# Antibody swaps against excinuclease ABC subunit B

The target was excinuclease ABC subunit B from Loktanella, or possibly one domain of it.

Target sequence: MRVLAAILLTCAAQPAAAWTFTPDPICKMIQPTETGSITVTYDPATGEYAMMLTRVTDNWVPSDRLTMAFLGARPFQISTDRHVLSDNDTRLTVTDTGFGNVLDGLQFNDVAQVRSGDQTMTIHLAGAAAAVAAFRNCPAPQLS

Starting antibody Fv, numbered sequentially along each chain: VH: QVQLQESGPGLVKPSETLSLTCTVSGYSITSGYSWNWIRQPFGKGLEWMGYIRGNGRTKFNPSLKNRVTISRDTSKNQFSLKLSSVTAADTAVYYCARMRDDVAIDYWGQGTTVTVSS VL: DIQMTQSPSSLSASVGDRVTITCRASQDISYALNWYQQKPGKAPKLLIYYTTFLYSGVPSRFSGSGSGTDYTFTISSLQPEDIATYFCQQTEDTPYTFGGGTKLEIK

Structure prediction before any mutation:
Amino acid sequence: MRVLAAILLTCAAQPAAAWTFTPDPICKMIQPTETGSITVTYDPATGEYAMMLTRVTDNWVPSDRLTMAFLGARPFQISTDRHVLSDNDTRLTVTDTGFGNVLDGLQFNDVAQVRSGDQTMTIHLAGAAAAVAAFRNCPAPQLS
Amino acid sequence: QVQLQESGPGLVKPSETLSLTCTVSGYSITSGYSWNWIRQPFGKGLEWMGYIRGNGRTKFNPSLKNRVTISRDTSKNQFSLKLSSVTAADTAVYYCARMRDDVAIDYWGQGTTVTVSS
Amino acid sequence: DIQMTQSPSSLSASVGDRVTITCRASQDISYALNWYQQKPGKAPKLLIYYTTFLYSGVPSRFSGSGSGTDYTFTISSLQPEDIATYFCQQTEDTPYTFGGGTKLEIK
């Protein structure tokens, strides 16, 4: 009698990490991370940008300050105290009418590290430049 | 305040199993992070042995993985190390440690010395 | 496994000196490098994480930089309490490997 051995295929070598961009229903780019995801949106109807940082294995602990540091060719750091938690504290959201620094950081660097209190989220930016370019061009100029 | 404390026998005979327990206070071991064992032979560098995550997933140093088991007792907020078939080369200070978000170790236990000797 | 080559293995300097310690990784570790201080008989403590960020309560005389495979730890003005062994650690991939250490002494 042959028993089909369960093949434990570890995905140890591949973090897949493809930045994706979708133009509908609003402009959106998304990247999975090892501990969650980052989503950036722009709603042209309201002029509002949002960044959502979601944890999948645990939740965010409330903190007084969110810092996002970019490391690479154009390093810099931004911070805010206007972040809010939602979705049973798994989602951290920042909104603003301008995200130029966020988009520059994502487009021109190798890694973003988000910090909130003792918690971090590391975001690898390979492939981000193309997604940011599409995002900045959204909504695309188009014939109506 | 998060504190980690190692406990277990300081002397282990060759070929036996080394067993250590880390008691964690000030943070639930199921709430996140990774819970690590790191050792330091006297006068030598640090060696990462493995972890158990808040969700129970484990990883071990490939050089040790046939001999290493890491487990936890969530009711006591403890995680434990077993190292089988020990030799004199396993004599070291053993640390338990919390590693935040796979970035850095932010809390270390005080360390416990284990001597492997007949 | 990612191997970490730390240099120098020992260093003697005077109070007030600028001290530099380096780590080289066997492959790109994408800024995932930490620095720890260990005083005799004590557990290590985190000084700098992810190349450049000071851990809470760490004096500003400590700093870090680097990219790719080459990383640097600096004490801008050495103090007597900085006598310790310093270790780098990469956390890009398991096993999370440490450098061999740098023993720092005051002359």

All structures here came from a model, and every effect on binding was predicted by scoring those interfaces, with nothing measured.

## CDR-H3 and the VL loops

Step 1 combined VH D101Q with VL Y31L + Y50H and scored far below the starting design, which remained the running best. VH D101, in CDR-H3, had formed a salt bridge with target R55, and had packed on target T120 and hydrogen-bonded to its backbone. VL Y31, in CDR-L1, had lain against target L71, D110 and V111, with a hydrogen bond to D110. VL Y50, in CDR-L2, had covered target L71, V111, Q113 and T122. The model could not place the variant reliably. A charge and both tyrosine rings went together, so no single swap could be blamed.

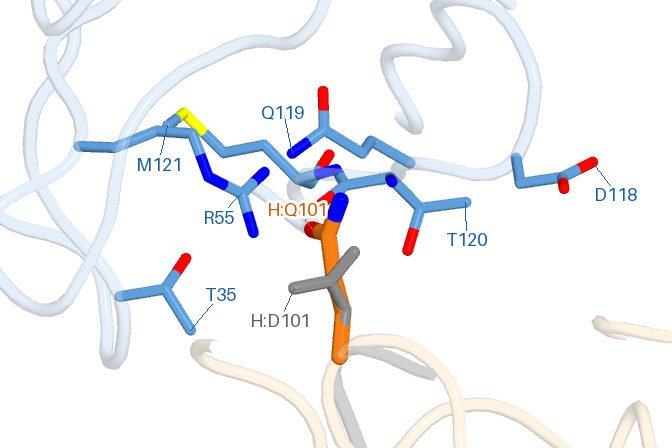
VH D101Q overlaid on the earlier pose, with the old side chain in gray, the new one in orange and target residues, including R55 and T120, in blue. Only one of the repeated predictions is pictured each time, with dashes for its possible hydrogen bonds; only those that persist from model to model count as bonds in the text.

Step 2 tried VH D101N alone, and the model judged it far less likely to bind. Again no dependable pose emerged. Asparagine is close to aspartate in size and shape but is neutral, so it cannot form a salt bridge with target R55. The carboxylate appeared to matter here, even though it sat near the like charge of target D58.

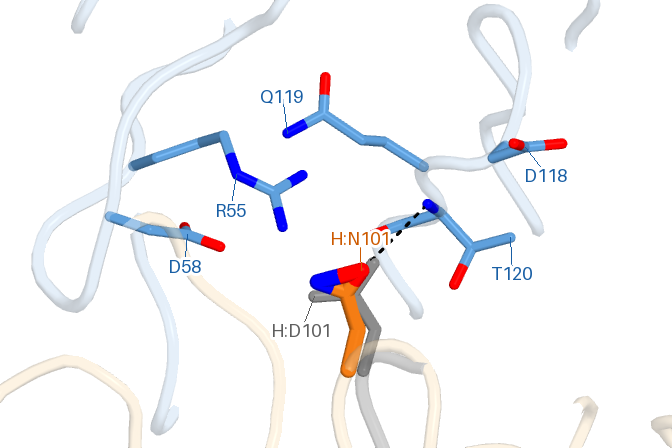
VH D101N near target R55, D58 and T120.

In step 3, VH R100F in CDR-H3 scored below the running best. The arginine had packed on target D118, formed a salt bridge with it and hydrogen-bonded to its backbone. The phenylalanine only rested on target T120. VL Y49 also lost its packing on target R115, as did VL Y50 on target Q113. In this setting, the new ring apparently did not make up for the lost contacts.

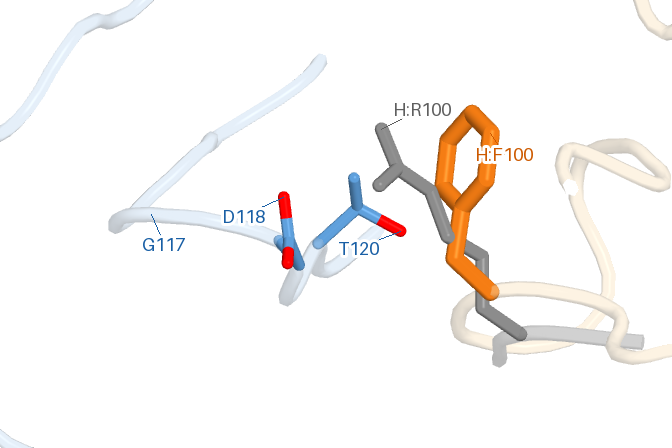
VH R100F beside target G117, D118 and T120.

Step 4, VL E92N in CDR-L3, came out about level with the running best and was not kept. The glutamate had only grazed target H124, and the asparagine made no lasting contact. VH Y33 picked up packing on target D118 without evident benefit. VL position 92 seemed too peripheral for this loss of charge to matter.

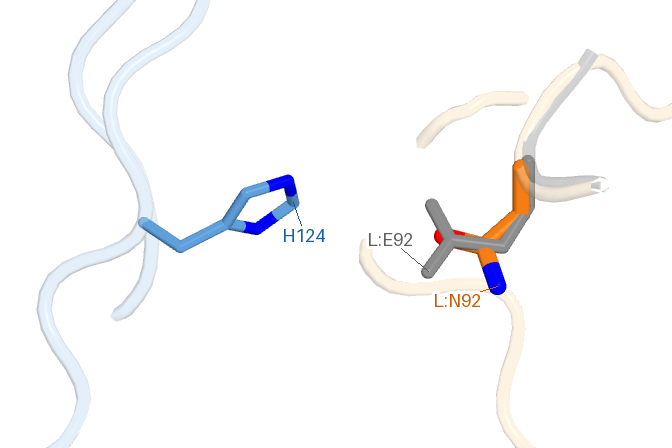
VL E92N with target H124.

Step 5 joined VH D101E + D102S to VL Y31R, giving a variant far less likely to bind, by the model. Its position on the target was uncertain. Serine removed the CDR-H3 charge that VH D102 had held near the like charge of target E34, and glutamate kept the acid at VH 101 on a longer side chain. Arginine at VL 31 could in principle have paired with target D110, but it replaced the ring that had lain on target L71 and V111. The separate effects could not be untangled.

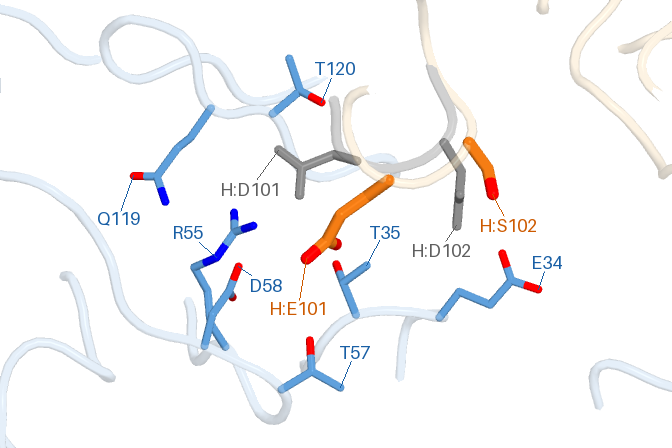
VH D101E + D102S overlaid on the earlier pose, near target E34, R55, D58 and T120.

Step 6 changed only VL Y31N and also fell far below the running best, with no trustworthy pose. Tyrosine had offered both a broad ring for target L71 and V111 and a hydroxyl for target D110. Asparagine can hydrogen-bond, but it has much less reach and nonpolar surface. Together with the earlier leucine and arginine variants, this suggested that the site favored tyrosine's combination of features.

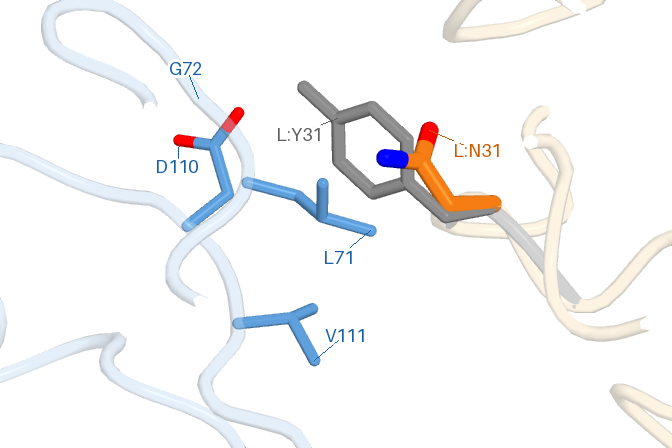
VL Y31N overlaid on the earlier pose, by target L71, D110 and V111.

## CDR-L2 and the target strands

Step 7, VL Y55E, scored above the starting design and became the running best. This CDR-L2 tyrosine had made no consistent contact, while the glutamate just reached target R115. An acid near that arginine was plausibly favorable, although the contact was faint. Meanwhile VH R100 lost its salt bridge to target D118, gained packing on target T120 and came near the like charge of target R115. These mixed changes explained the gain only in part.

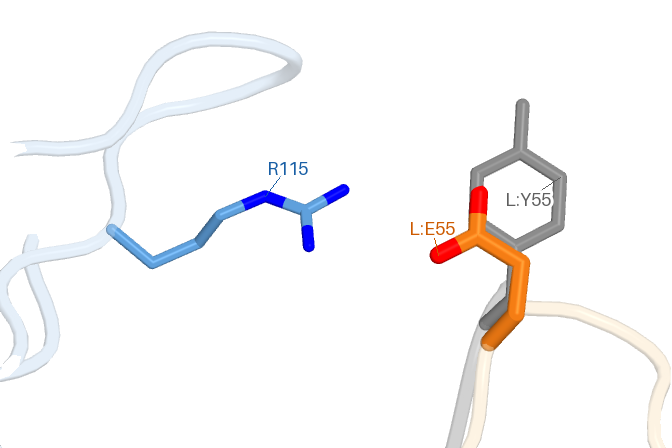
VL Y55E with target R115.

With VL F53M in step 8, the design became more likely to bind, by the model, and the swap was carried forward. In the running best, this CDR-L2 phenylalanine had touched target A69, L71 and Q113. The methionine kept only A69, and VH Y33 gained packing on target D118. A flexible hydrophobic side chain may have fitted the strand surface more easily than a rigid ring, but the contacts gave no clear reason.

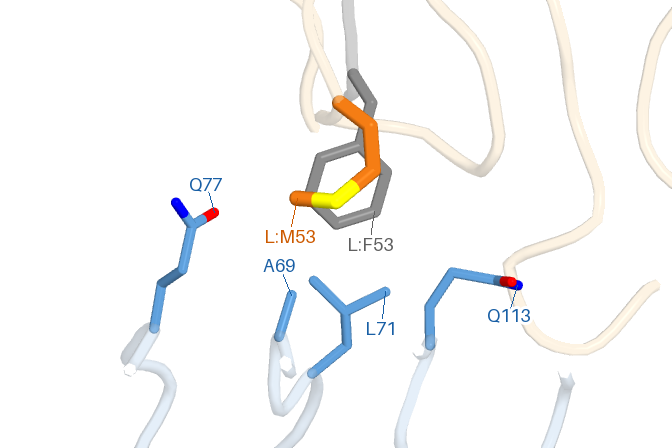
VL F53M among target A69, L71, Q77 and Q113.

## CDR-H3 and CDR-L2

Step 9 repeated VH R100F on the updated running best and scored far below it. The arginine had packed along target D118, Q119 and T120 and hydrogen-bonded to the D118 backbone. With phenylalanine, the model found no convincing placement. Losing those contacts may have outweighed any relief from removing a positive charge near target R115.

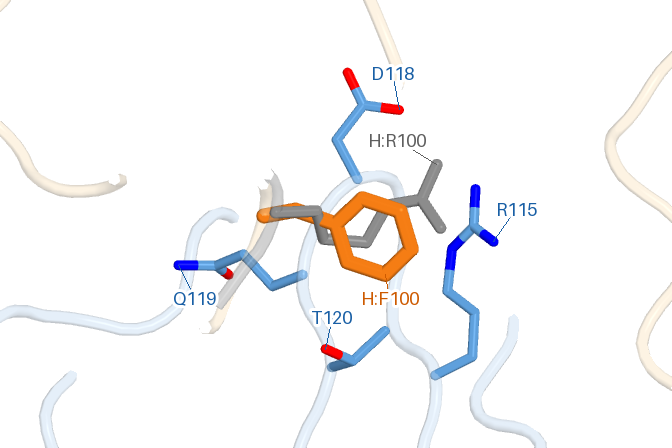
VH R100F overlaid on the earlier pose, near target R115, D118, Q119 and T120.

VH D101R, in step 10, left the design far less likely to bind, by the model, and without a reliable pose. The aspartate had paired with target R55 and hydrogen-bonded to both the backbone and side chain of target T120. Arginine brought a much longer side chain with the same charge as R55. Every replacement tried here, alone or in combination, was consistent with a preference for a short acid.

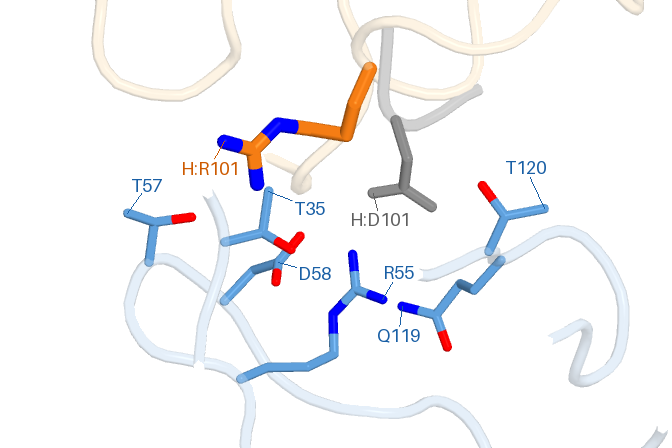
VH D101R overlaid on the earlier pose, near target R55, D58 and T120.

Step 11 combined VH R98K + R100F with VL T52I. It scored above the running best and replaced it, with all three swaps kept. In CDR-H3, VH K98 preserved the salt bridge that the arginine had made with target D118, while VH F100 packed on target R115, D118 and T120. In CDR-L2, VL T52 had only brushed target L71, whereas the larger, nonpolar isoleucine settled against target A69, L71, P75 and F76.

The pose shifted as well. VH Y27 gained a hydrogen bond to target D118, VH V103 met target T120, and VL T51 met target L71. VH Y33 lost a hydrogen bond to the target D118 backbone, and VH D101 left both its salt bridge with target R55 and its position near target D58. Since VH R100F had twice scored lower alone, its accompanying swaps may have allowed a pose that accommodated the ring. None of the three could be credited individually.

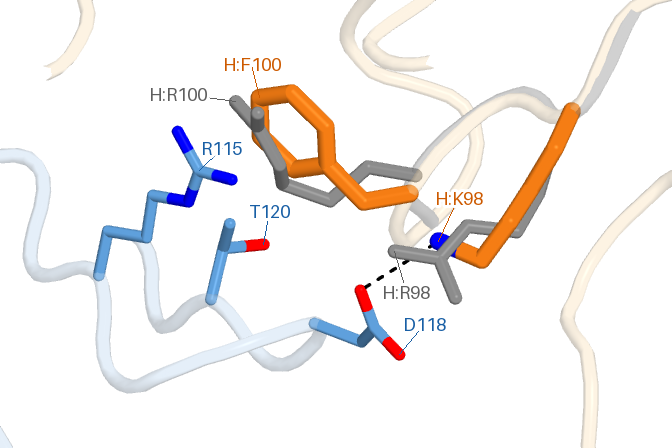
VH R98K + R100F near target R115, D118 and T120, with the old binder overlaid on the new pose.

## Around target D118 and L71

Step 12, VH Y27M in CDR-H1, made no real difference to the score and was set aside. The tyrosine had packed on target D118 and hydrogen-bonded to it, while the methionine hardly reached it. VL Y31 gained packing on target D110. The lost hydrogen bond seemed dispensable, perhaps because VH K98 was there to pair with the same target acid.

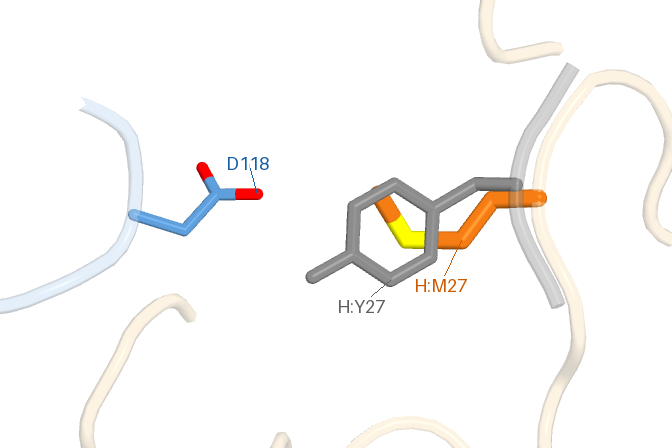
VH Y27M beside target D118.

In step 13, VH Y33H, also in CDR-H1, scored about the same as the running best, which stayed in place. Histidine packed on target D118 as tyrosine had. The smaller ring was apparently enough for that contact.

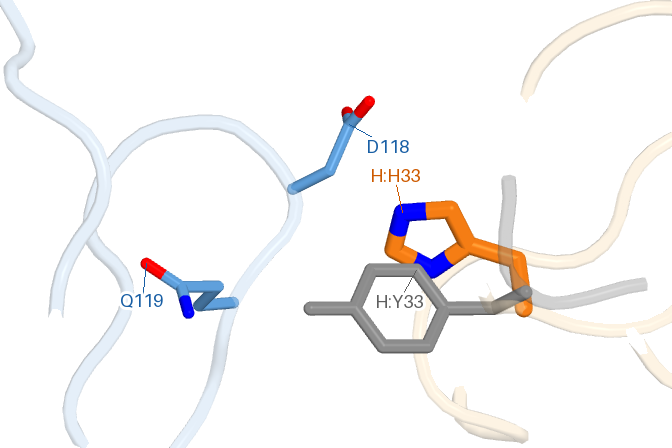
VH Y33H near target D118 and Q119.

Step 14, VL T51M in CDR-L2, scored below the running best. Both side chains packed on target L71, so the contacts did not account for the drop. The long methionine may have fitted the loop less well than the compact, branched threonine.

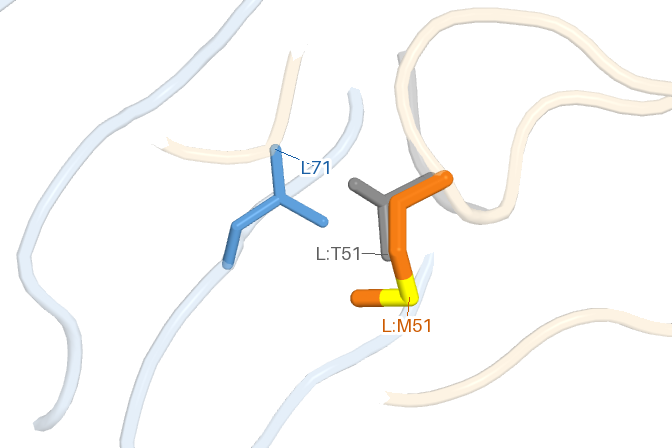
VL T51M against target L71.

For step 15, VH K98N + F100W came with VL Y49D, and the model rated the result far less likely to bind. VH N98 lost the lysine's salt bridge to target D118 and made no stable contact. VH W100 touched D118 but no longer target R115 or T120. In the framework, VL D49 formed a salt bridge with target R115 in place of the tyrosine's packing and hydrogen bond. VH Y33 gained a hydrogen bond to target D118 as VH Y27 lost one, and VL M53 reached target R115. The new contacts evidently did not offset the losses, though no swap was tested alone.

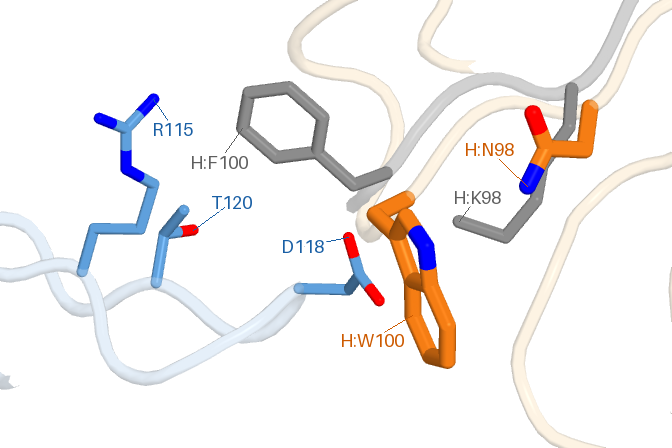
VH K98N + F100W near target R115, D118 and T120.

## The whole interface

The best design overall came from step 11. It carried VH R98K + R100F and VL T52I + F53M + Y55E, and it scored far above the start, with a confidently predicted interface.

Final sequence: VH: QVQLQESGPGLVKPSETLSLTCTVSGYSITSGYSWNWIRQPFGKGLEWMGYIRGNGRTKFNPSLKNRVTISRDTSKNQFSLKLSSVTAADTAVYYCAKMFDDVAIDYWGQGTTVTVSS VL: DIQMTQSPSSLSASVGDRVTITCRASQDISYALNWYQQKPGKAPKLLIYYTIMLESGVPSRFSGSGSGTDYTFTISSLQPEDIATYFCQQTEDTPYTFGGGTKLEIK

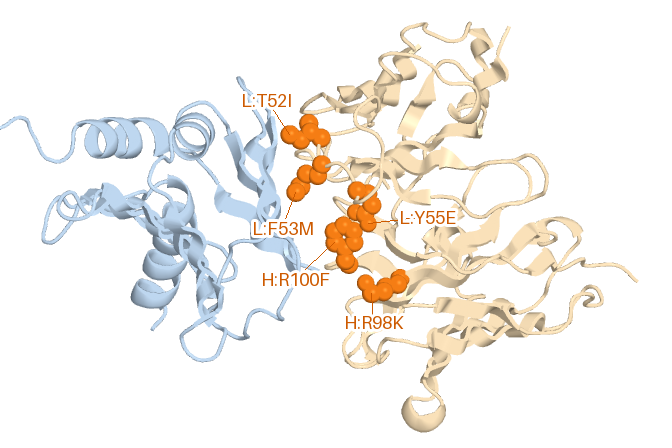
The final complex, with the target in pale blue, the binder in pale orange and the side chains that differ from the start as orange spheres.

On the target strands around A69, L71 and V111, the predictions favored aromatic and aliphatic cover from VL. Tyrosine at VL 31 also hydrogen-bonded to target D110, and VL Y50 lay on target L71 and Q113. A compact threonine suited VL 51, with I52 reaching target P75 and F76 and a flexible M53 lying on target T67, A69 and Q113. The backbone of VL L54 hydrogen-bonded to target Q77.

Around target R115, D118 and T120, the predictions favored complementary charges backed by packing. Target R115 took VL Y49 and, in the final pose, a salt bridge from VL E55. Target D118 paired with a positive side chain at VH 98, while nearby VH 27 and 33 tolerated the swaps tried. Target T120 was held by hydrogen bonds from VH D101 and packing from VH F100 and V103.

The predictions argued against replacing VH D101 or VL Y31, putting methionine at VL 51, or changing VH K98, VH F100 and VL Y49 together as in step 15. Phenylalanine at VH 100 was favored only in the company of VH K98 and VL I52.